Engineer: The target is a DNA-binding transcriptional ArsR family regulator from the Brucella/Ochrobactrum group.

Target sequence: MNENDTFRALADPTRRMIFEKLASGSMNASALREGMEISQPAMSQHLAVLRGAGLVREEREGRFVNYEVDPHGLTLIANWLAKYRAYWPERIDALKTLLKDMDQ

Starting minibinder: MSKRKKLLKKAMKAAIELSDKLQEAIAENKDNPESLILYGRFMIKNDSNVDFLIDVARSGKLIEKLDKKLEDIIELSEEYIKQVKEHMKKVRQ

A model of the two together, with the target as the first chain:
């Protein structure tokens, strides 16, 4: 897994909502669907994408499947943000310089 | 100073303020997934707005609906700053 896969998985607003719900606690697919207007097959597909991206993992207890945030996925997100922070200061400095020059 | 030039400066200042707030929020990173998703979304959008503002400021080009686009950047930046501040308070508790 790499940052591009993580970014693509979280580009969808529905998948972001699912991930945010799981960040609040482990739950099964039926509980995740509560308050969301999506079908069971659509939820299953979203969970598969999140799982394939390493953001979510399954926890099996007997016949029941719960989903939770995968700690590896958190590391991928943090690394992605760190890349943006390393690149960001130059662009903001350029904008500040342009702003300053507009007052000449 | 023209109305458009004042609007451009305001948009640039707003995008800079959002950038500064996001840097502060990310530096306080507590490995909270909700925090990382929120900051990442806002950072990506702000990055796009910063590129647009740099291009406009450097080129001086007249772009269709430029005033509206600048107003949208200001509004979005102010809203994101508010949400980041509220989220930071929530996480600090």

Analyst: All structures and binding effects here are model predictions, so experiments might show something different.

Engineer: The first variant has Q23L in binder helix 1 and G40S in helix 2. Gln23 grazes the target's Arg85 and Trp88, while Gly40 hardly reaches its Trp80 and Leu81. What happens?

Analyst: The modelled interaction gets stronger, and this becomes the parent. Leu23 packs against Arg85 and Trp88, and Ser40 against the target's Phe7 and Trp80. Both probably fill loose space, though their contributions can't be separated.

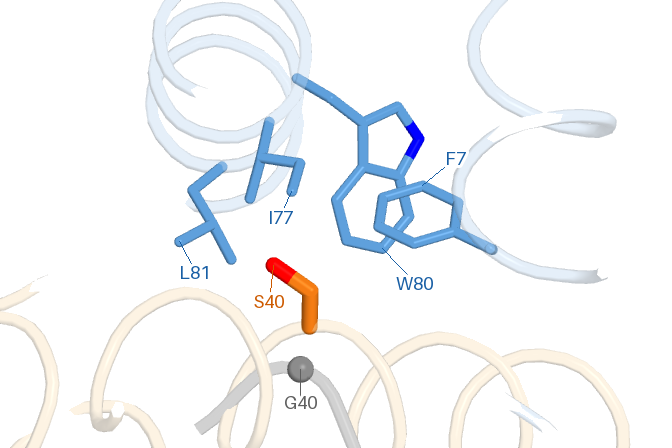
G40S beside target Phe7, Ile77, Trp80 and Leu81, with the old side chain gray, the new one orange and target residues blue. Throughout, dashed lines are the polar contacts of just the one model drawn; only those that persist from model to model count as bonds in the text.

Engineer: What about M1P with A27P? The binder's Met1 lies in a loop with no lasting target contact, and Ala27, in helix 1, brushes the target's Arg85.

Analyst: The calculation disfavors the pair and finds no reliable binding pose. Proline lacks a backbone hydrogen-bond donor, so Pro27 may disrupt its helix.

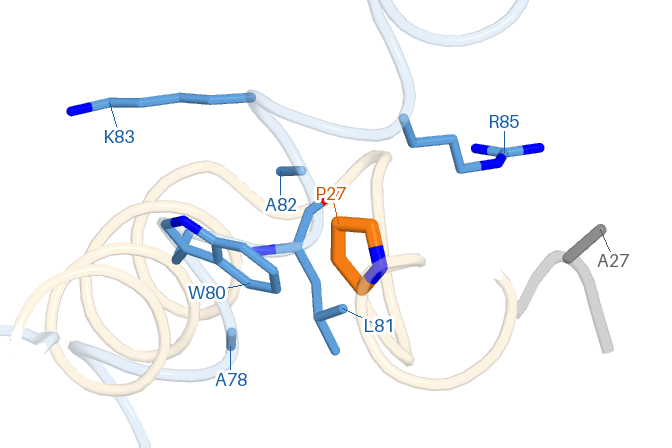
A27P laid onto the parent's pose, near target Trp80, Leu81 and Arg85.

Engineer: Take E34V, I37V and D51N, all in helix 2. Glu34 skims the target's Glu20, Ala23 and Ser24, Ile37 rests on its Phe19, and Asp51 forms a salt bridge with its Arg91.

Analyst: Together they are expected to enhance affinity, and all carry forward. Val34 packs on Glu20, Val37 reaches target Leu10 as well as Phe19, and Asn51 hydrogen-bonds to Arg91. Removing a negative charge near Glu20 may help, but no mutation is isolated.

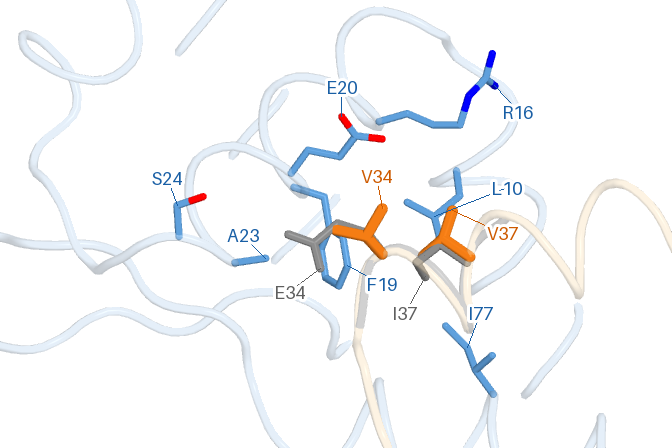
I37V and E34V among target Leu10, Phe19, Glu20 and Ala23.

Engineer: How do A15R and I44V fare? Binder Ala15 only just meets target Leu95, and Ile44 sits against target Phe7 and Trp80.

Analyst: This variant underperforms badly in silico. The pose shifts, with Val44 now on target Trp88, while Arg15 merely grazes target Ile92 and Leu95. Valine may be too short to hold the original aromatic pair, though Arg15 could also drive the shift.

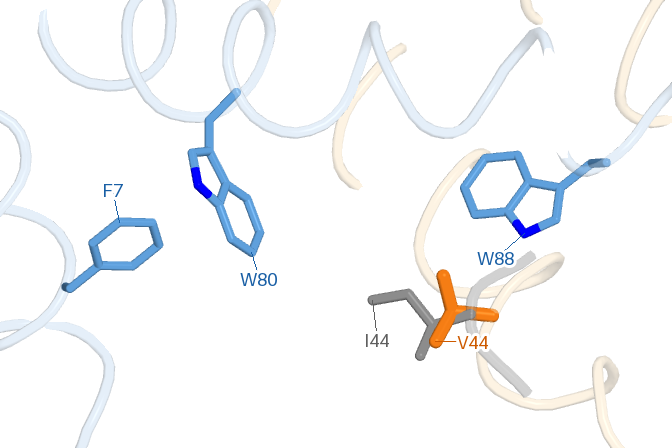
I44V with target Phe7, Trp80 and Trp88.

Engineer: Suppose I44V comes with L8Q and V37D. Besides Ile44 on Phe7 and Trp80, that changes binder Leu8, on target Met102, and Val37, on Leu10 and Phe19.

Analyst: That is predicted to be very harmful, and no dependable pose emerges. Putting polar groups on hydrophobic patches, especially the charge of Asp37, probably costs hydration without supplying a partner.

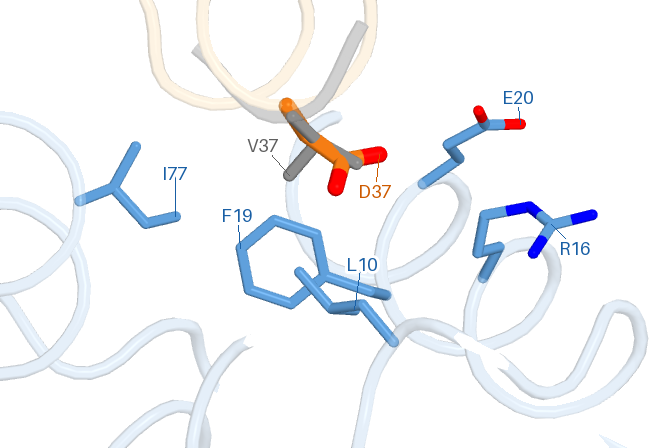
V37D near target Leu10, Arg16, Phe19 and Glu20.

Engineer: And L36V with I44M? Binder Leu36 lies on target Leu74, Ile77 and Ala78, and Ile44 still has Phe7 and Trp80.

Analyst: The modelled interaction gets weaker. Both new residues keep the same partners, so the local contacts don't explain it. Elsewhere, binder Ser40 loses Leu81 and Leu23 loses Arg85, hinting at slightly different seating.

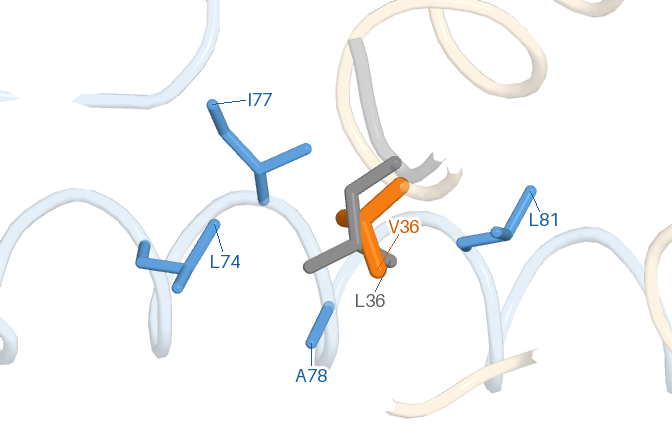
L36V facing target Leu74, Ile77, Ala78 and Leu81.

Engineer: What does D47M do alone? The parent's Asp47 hydrogen-bonds to target Tyr84 and packs against both it and Trp88.

Analyst: It is expected to reduce affinity. Met47 lies against Trp88 and Ile92 but gives up Tyr84. In this parent, the new hydrophobic packing apparently doesn't repay that loss.

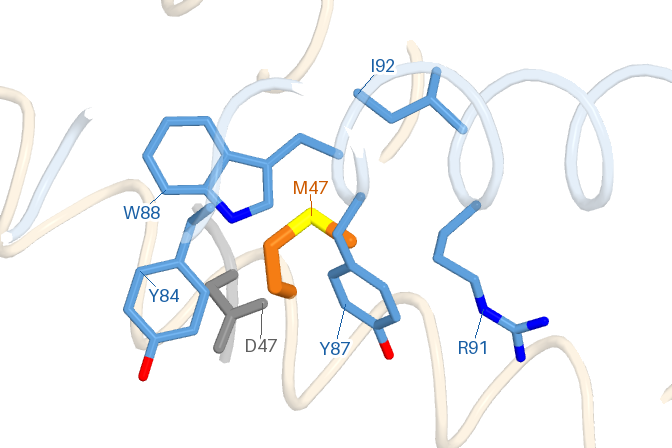
D47M amid target Tyr84, Tyr87, Trp88, Arg91 and Ile92.

Engineer: Consider K13R and M43K. Binder Lys13 leans on target Leu99, and Met43 on Trp80 and Tyr84.

Analyst: The calculation strongly disfavors them. Arg13 gains a salt bridge with target Asp103, but Lys43 leaves its aromatic partners for Trp88. A charge may be poorly accommodated at 43, although the mutations aren't separated.

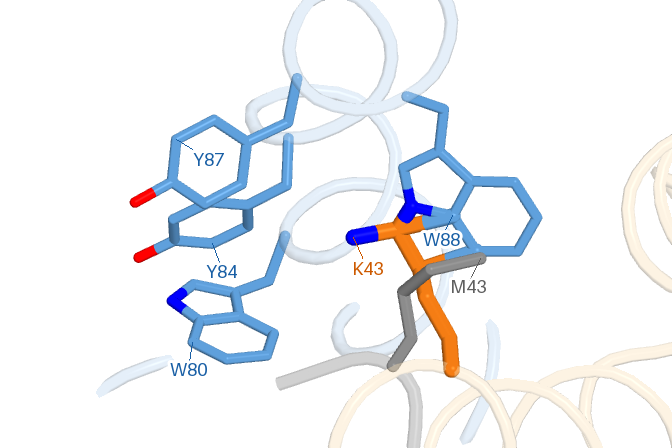
M43K with target Trp80, Tyr84, Tyr87 and Trp88.

Engineer: How about L8E, L23R and V50I? Leu8 covers the target's Met102, Leu23 its Arg85 and Trp88, and Val50 its Trp88 and Leu95.

Analyst: In silico this falls far below the parent, with no trustworthy pose. Glu8 would put charge on a hydrophobic contact, and Arg23 would face another arginine. Either could be responsible, so Ile50 is hard to judge.

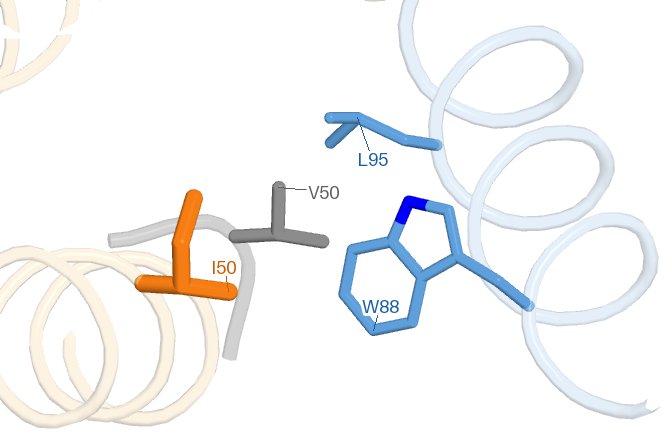
V50I laid onto the parent's pose, beside target Trp88 and Leu95.

Engineer: Now I16V, R41N and A57S. Binder Ile16 contacts target Leu95 and Lys96, Arg41 packs on target Arg16 despite their like charges, and Ala57 touches target Leu98.

Analyst: The combination is predicted to be harmful. Val16 keeps its partners, but Asn41 scarcely reaches Leu10 and Arg16, and Ser57 only brushes Leu98 and Met102. Lost packing may outweigh any relief of repulsion.

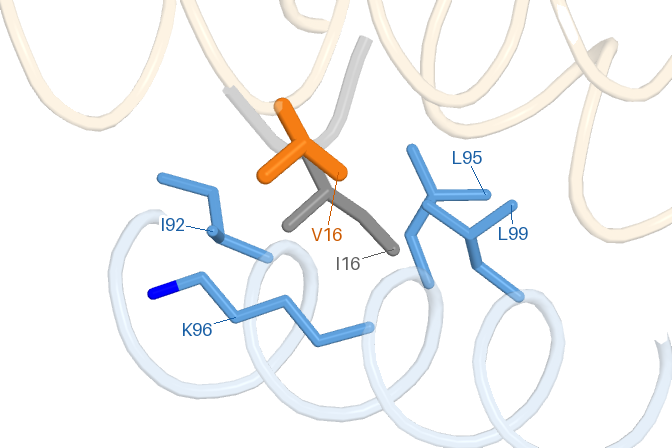
I16V next to target Ile92, Leu95, Lys96 and Leu99.

Engineer: What of S40L by itself? Ser40 nestles against target Phe7, Trp80 and Leu81.

Analyst: The modelled interaction weakens. Leu40 keeps those partners and adds Ile77, but binder Leu36 loses Ile77, and binder Asp20 loses its salt bridge to Lys96. The larger side chain seems to disturb the fit around it.

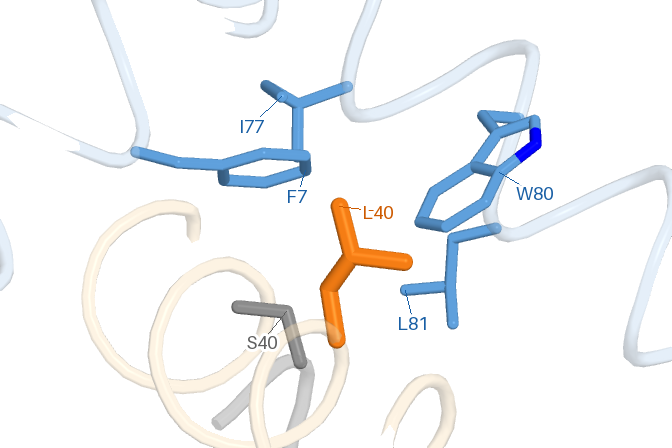
S40L among target Phe7, Ile77, Trp80 and Leu81.

Engineer: And S40L together with D47I and V50L? Ser40 has those same partners, Asp47 is on Tyr84 and Trp88, and Val50 is on Trp88 and Leu95.

Analyst: Expected affinity drops sharply. Leu40 misses Phe7, Ile47 trades Tyr84 for Tyr87, and Leu50 leaves both its partners for Arg91. Added bulk along helix 2 plausibly pushes it out of place.

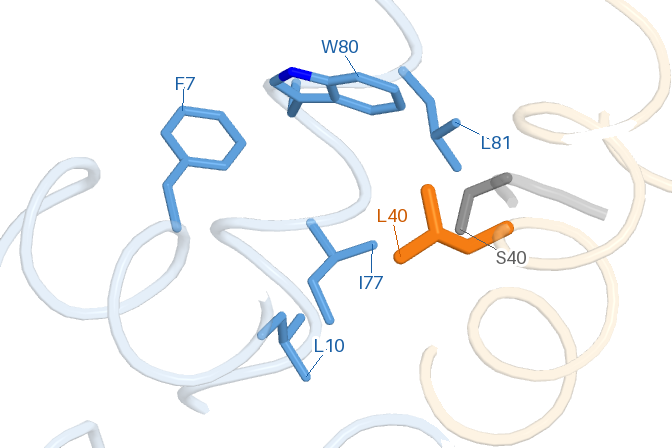
S40L with target Phe7, Leu10, Ile77, Trp80 and Leu81.

Engineer: Take S19G, I44K and D47M. Binder Ser19 rests on target Ile92, Ile44 on Phe7 and Trp80, and Asp47 has its Tyr84 hydrogen bond and Trp88 contact.

Analyst: This variant outperforms the parent in silico and replaces it. Gly19 just grazes Trp88, while binder Ile16 picks up Ile92. Lys44 keeps Phe7 and Trp80, and Met47 packs on Tyr84 and Tyr87. Since D47M alone is disfavored, its companions evidently matter. Perhaps glycine makes room, or lysine's long chain and charge suit the aromatic rings.

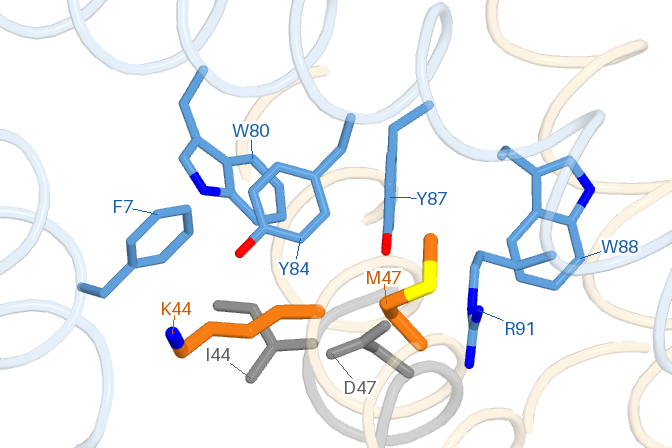
D47M and I44K near target Phe7, Trp80, Tyr84 and Tyr87.

Engineer: What follows from I16Y, Y39M and R41K? Ile16 now touches target Ile92, Leu95 and Lys96, binder Tyr39 has no persistent contact, and Arg41 lies against target Arg16.

Analyst: The modelled interaction gets much weaker. Tyr16 loses Leu95, and neither Met39 nor Lys41 keeps steady contact with the target. The ring may fit poorly at 16, and losing the packing on target Arg16 may add to the cost.

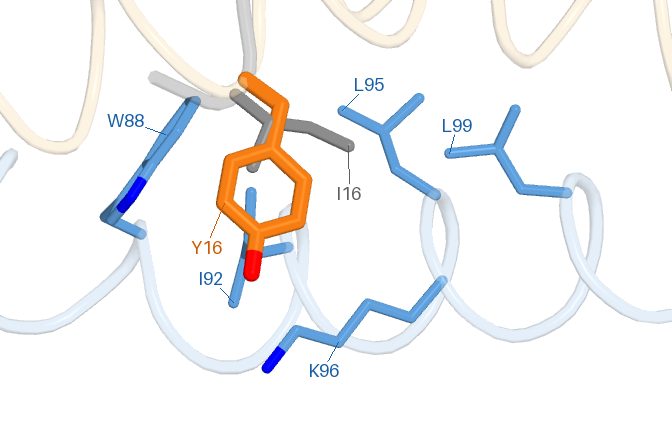
I16Y beside target Trp88, Ile92, Leu95, Lys96 and Leu99.

Engineer: How does K44E do alone, given that Lys44 packs on Phe7 and Trp80?

Analyst: It is predicted to be severely harmful. Glu44 keeps Trp80 but loses Phe7, and binder Ile16 comes off Ile92. Glutamate offers less hydrocarbon, and its negative charge probably suits electron-rich aromatic faces poorly.

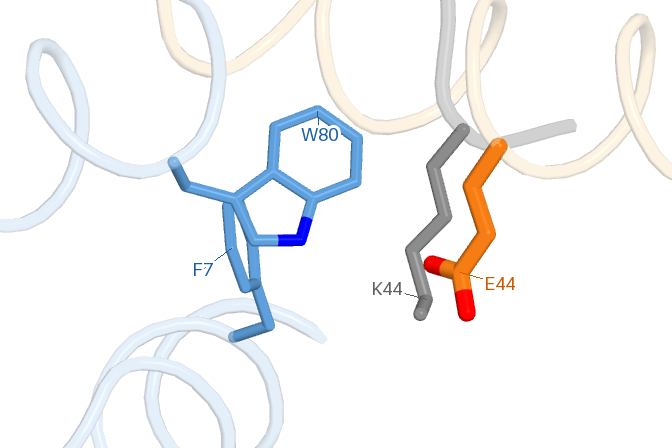
K44E against target Phe7 and Trp80.

Engineer: Consider I16A, L36F and V50T. In this parent Ile16 meets Ile92, Leu95 and Lys96, Leu36 meets Leu74, and Val50 meets Trp88 and Leu95.

Analyst: These are heavily disfavored by the calculation. Ala16 retains only Lys96, Phe36 moves from Leu74 to Ile77, Ala78 and Leu81, and Thr50 exchanges Trp88 for Arg91. Thinner hydrophobic cover at 16 and 50 is a likely cause, though the bulk of Phe36 may contribute.

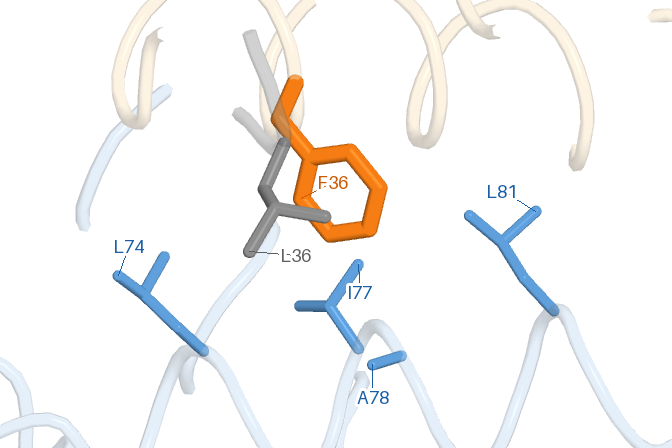
L36F facing target Leu74, Ile77, Ala78 and Leu81.

Engineer: What about M43A alone? Met43 packs on target Trp80, Leu81 and Tyr84.

Analyst: It is predicted to be helpful, and it joins the parent. Ala43 still touches Trp80 and Tyr84. Binder Tyr39 now reaches Leu81, Ile26 packs on Tyr84, and Asn46 hydrogen-bonds to Tyr84, although Leu23 loses Trp88. The smaller side chain seems to let its neighbors close in.

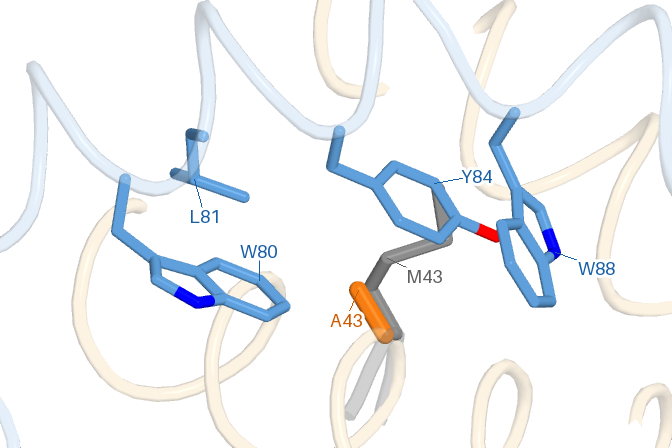
M43A with target Trp80, Leu81, Tyr84 and Trp88.

Engineer: And D20Y, P33A and V37A? Binder Asp20 has its salt bridge to Lys96, Pro33 sits on Phe19 and Leu74, and Val37 on Leu10 and Phe19.

Analyst: The variant underperforms in silico. Tyr20 replaces the salt bridge with packing on Ile92 and Lys96, Ala33 keeps its partners, and Ala37 loses Leu10. Either the missing ion pair or the reduced packing could explain it.

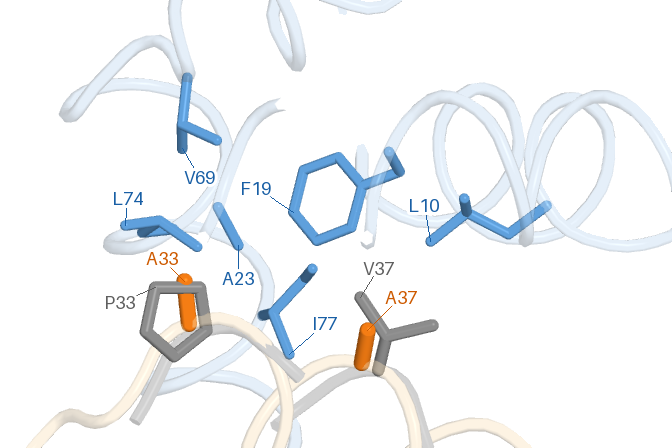
P33A and V37A near target Leu10, Phe19, Leu74 and Ile77.

Engineer: Which design comes out best overall?

Analyst: The one carrying S19G, Q23L, E34V, I37V, G40S, M43A, I44K, D47M and D51N. The calculation favors it by a wide margin over the start, and its interface is confidently predicted.

Final sequence: MSKRKKLLKKAMKAAIELGDKLLEAIAENKDNPVSLVLYSRFAKKNMSNVNFLIDVARSGKLIEKLDKKLEDIIELSEEYIKQVKEHMKKVRQ

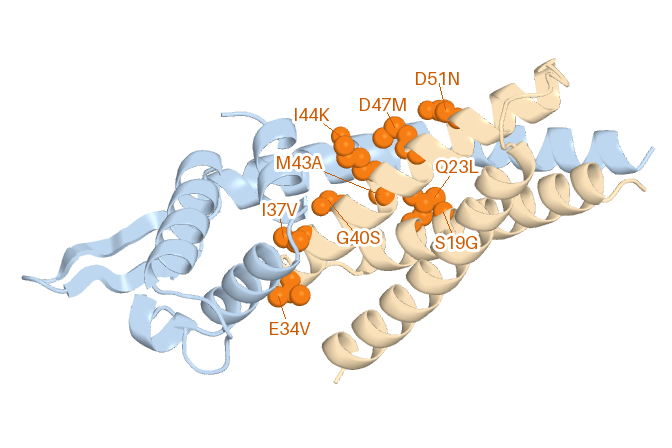
The final complex, with the target pale blue, the binder pale orange and side chains that differ from the start as orange spheres.

Engineer: So what does this target want from a binder?

Analyst: The predictions favor close hydrophobic packing on its helices. On binder helix 1, Leu8, Met12 and Ile16 cover the target's stretch from Ile92 to Met102, while Leu23 and Ile26 lie on Tyr84 and Arg85. On helix 2, medium aliphatic side chains suit 36, 37, 50 and 54, meeting target Leu74, Phe19, Trp88 and Leu95.

Facing target Trp80, the predictions favor small residues at binder 40 and 43, serine and alanine, and a lysine at 44 that also reaches Phe7. Methionine at 47 is favored only in the company of Gly19 and Lys44. Polar contacts complete the modelled interface, pairing binder Lys9 with Asp103, Asp20 with Lys96, Asn46 with Tyr84 and Trp88, and Asn51 with Arg91.

The clearest things to avoid, by these predictions, are glutamate at binder 44 and leucine at 40, each disfavored alone. Evidence from combined mutations also argues against polar residues at 8 and 37, positive charge at 23 and 43, proline at 27, and replacing Ile16, Leu36, Arg41 or Val50.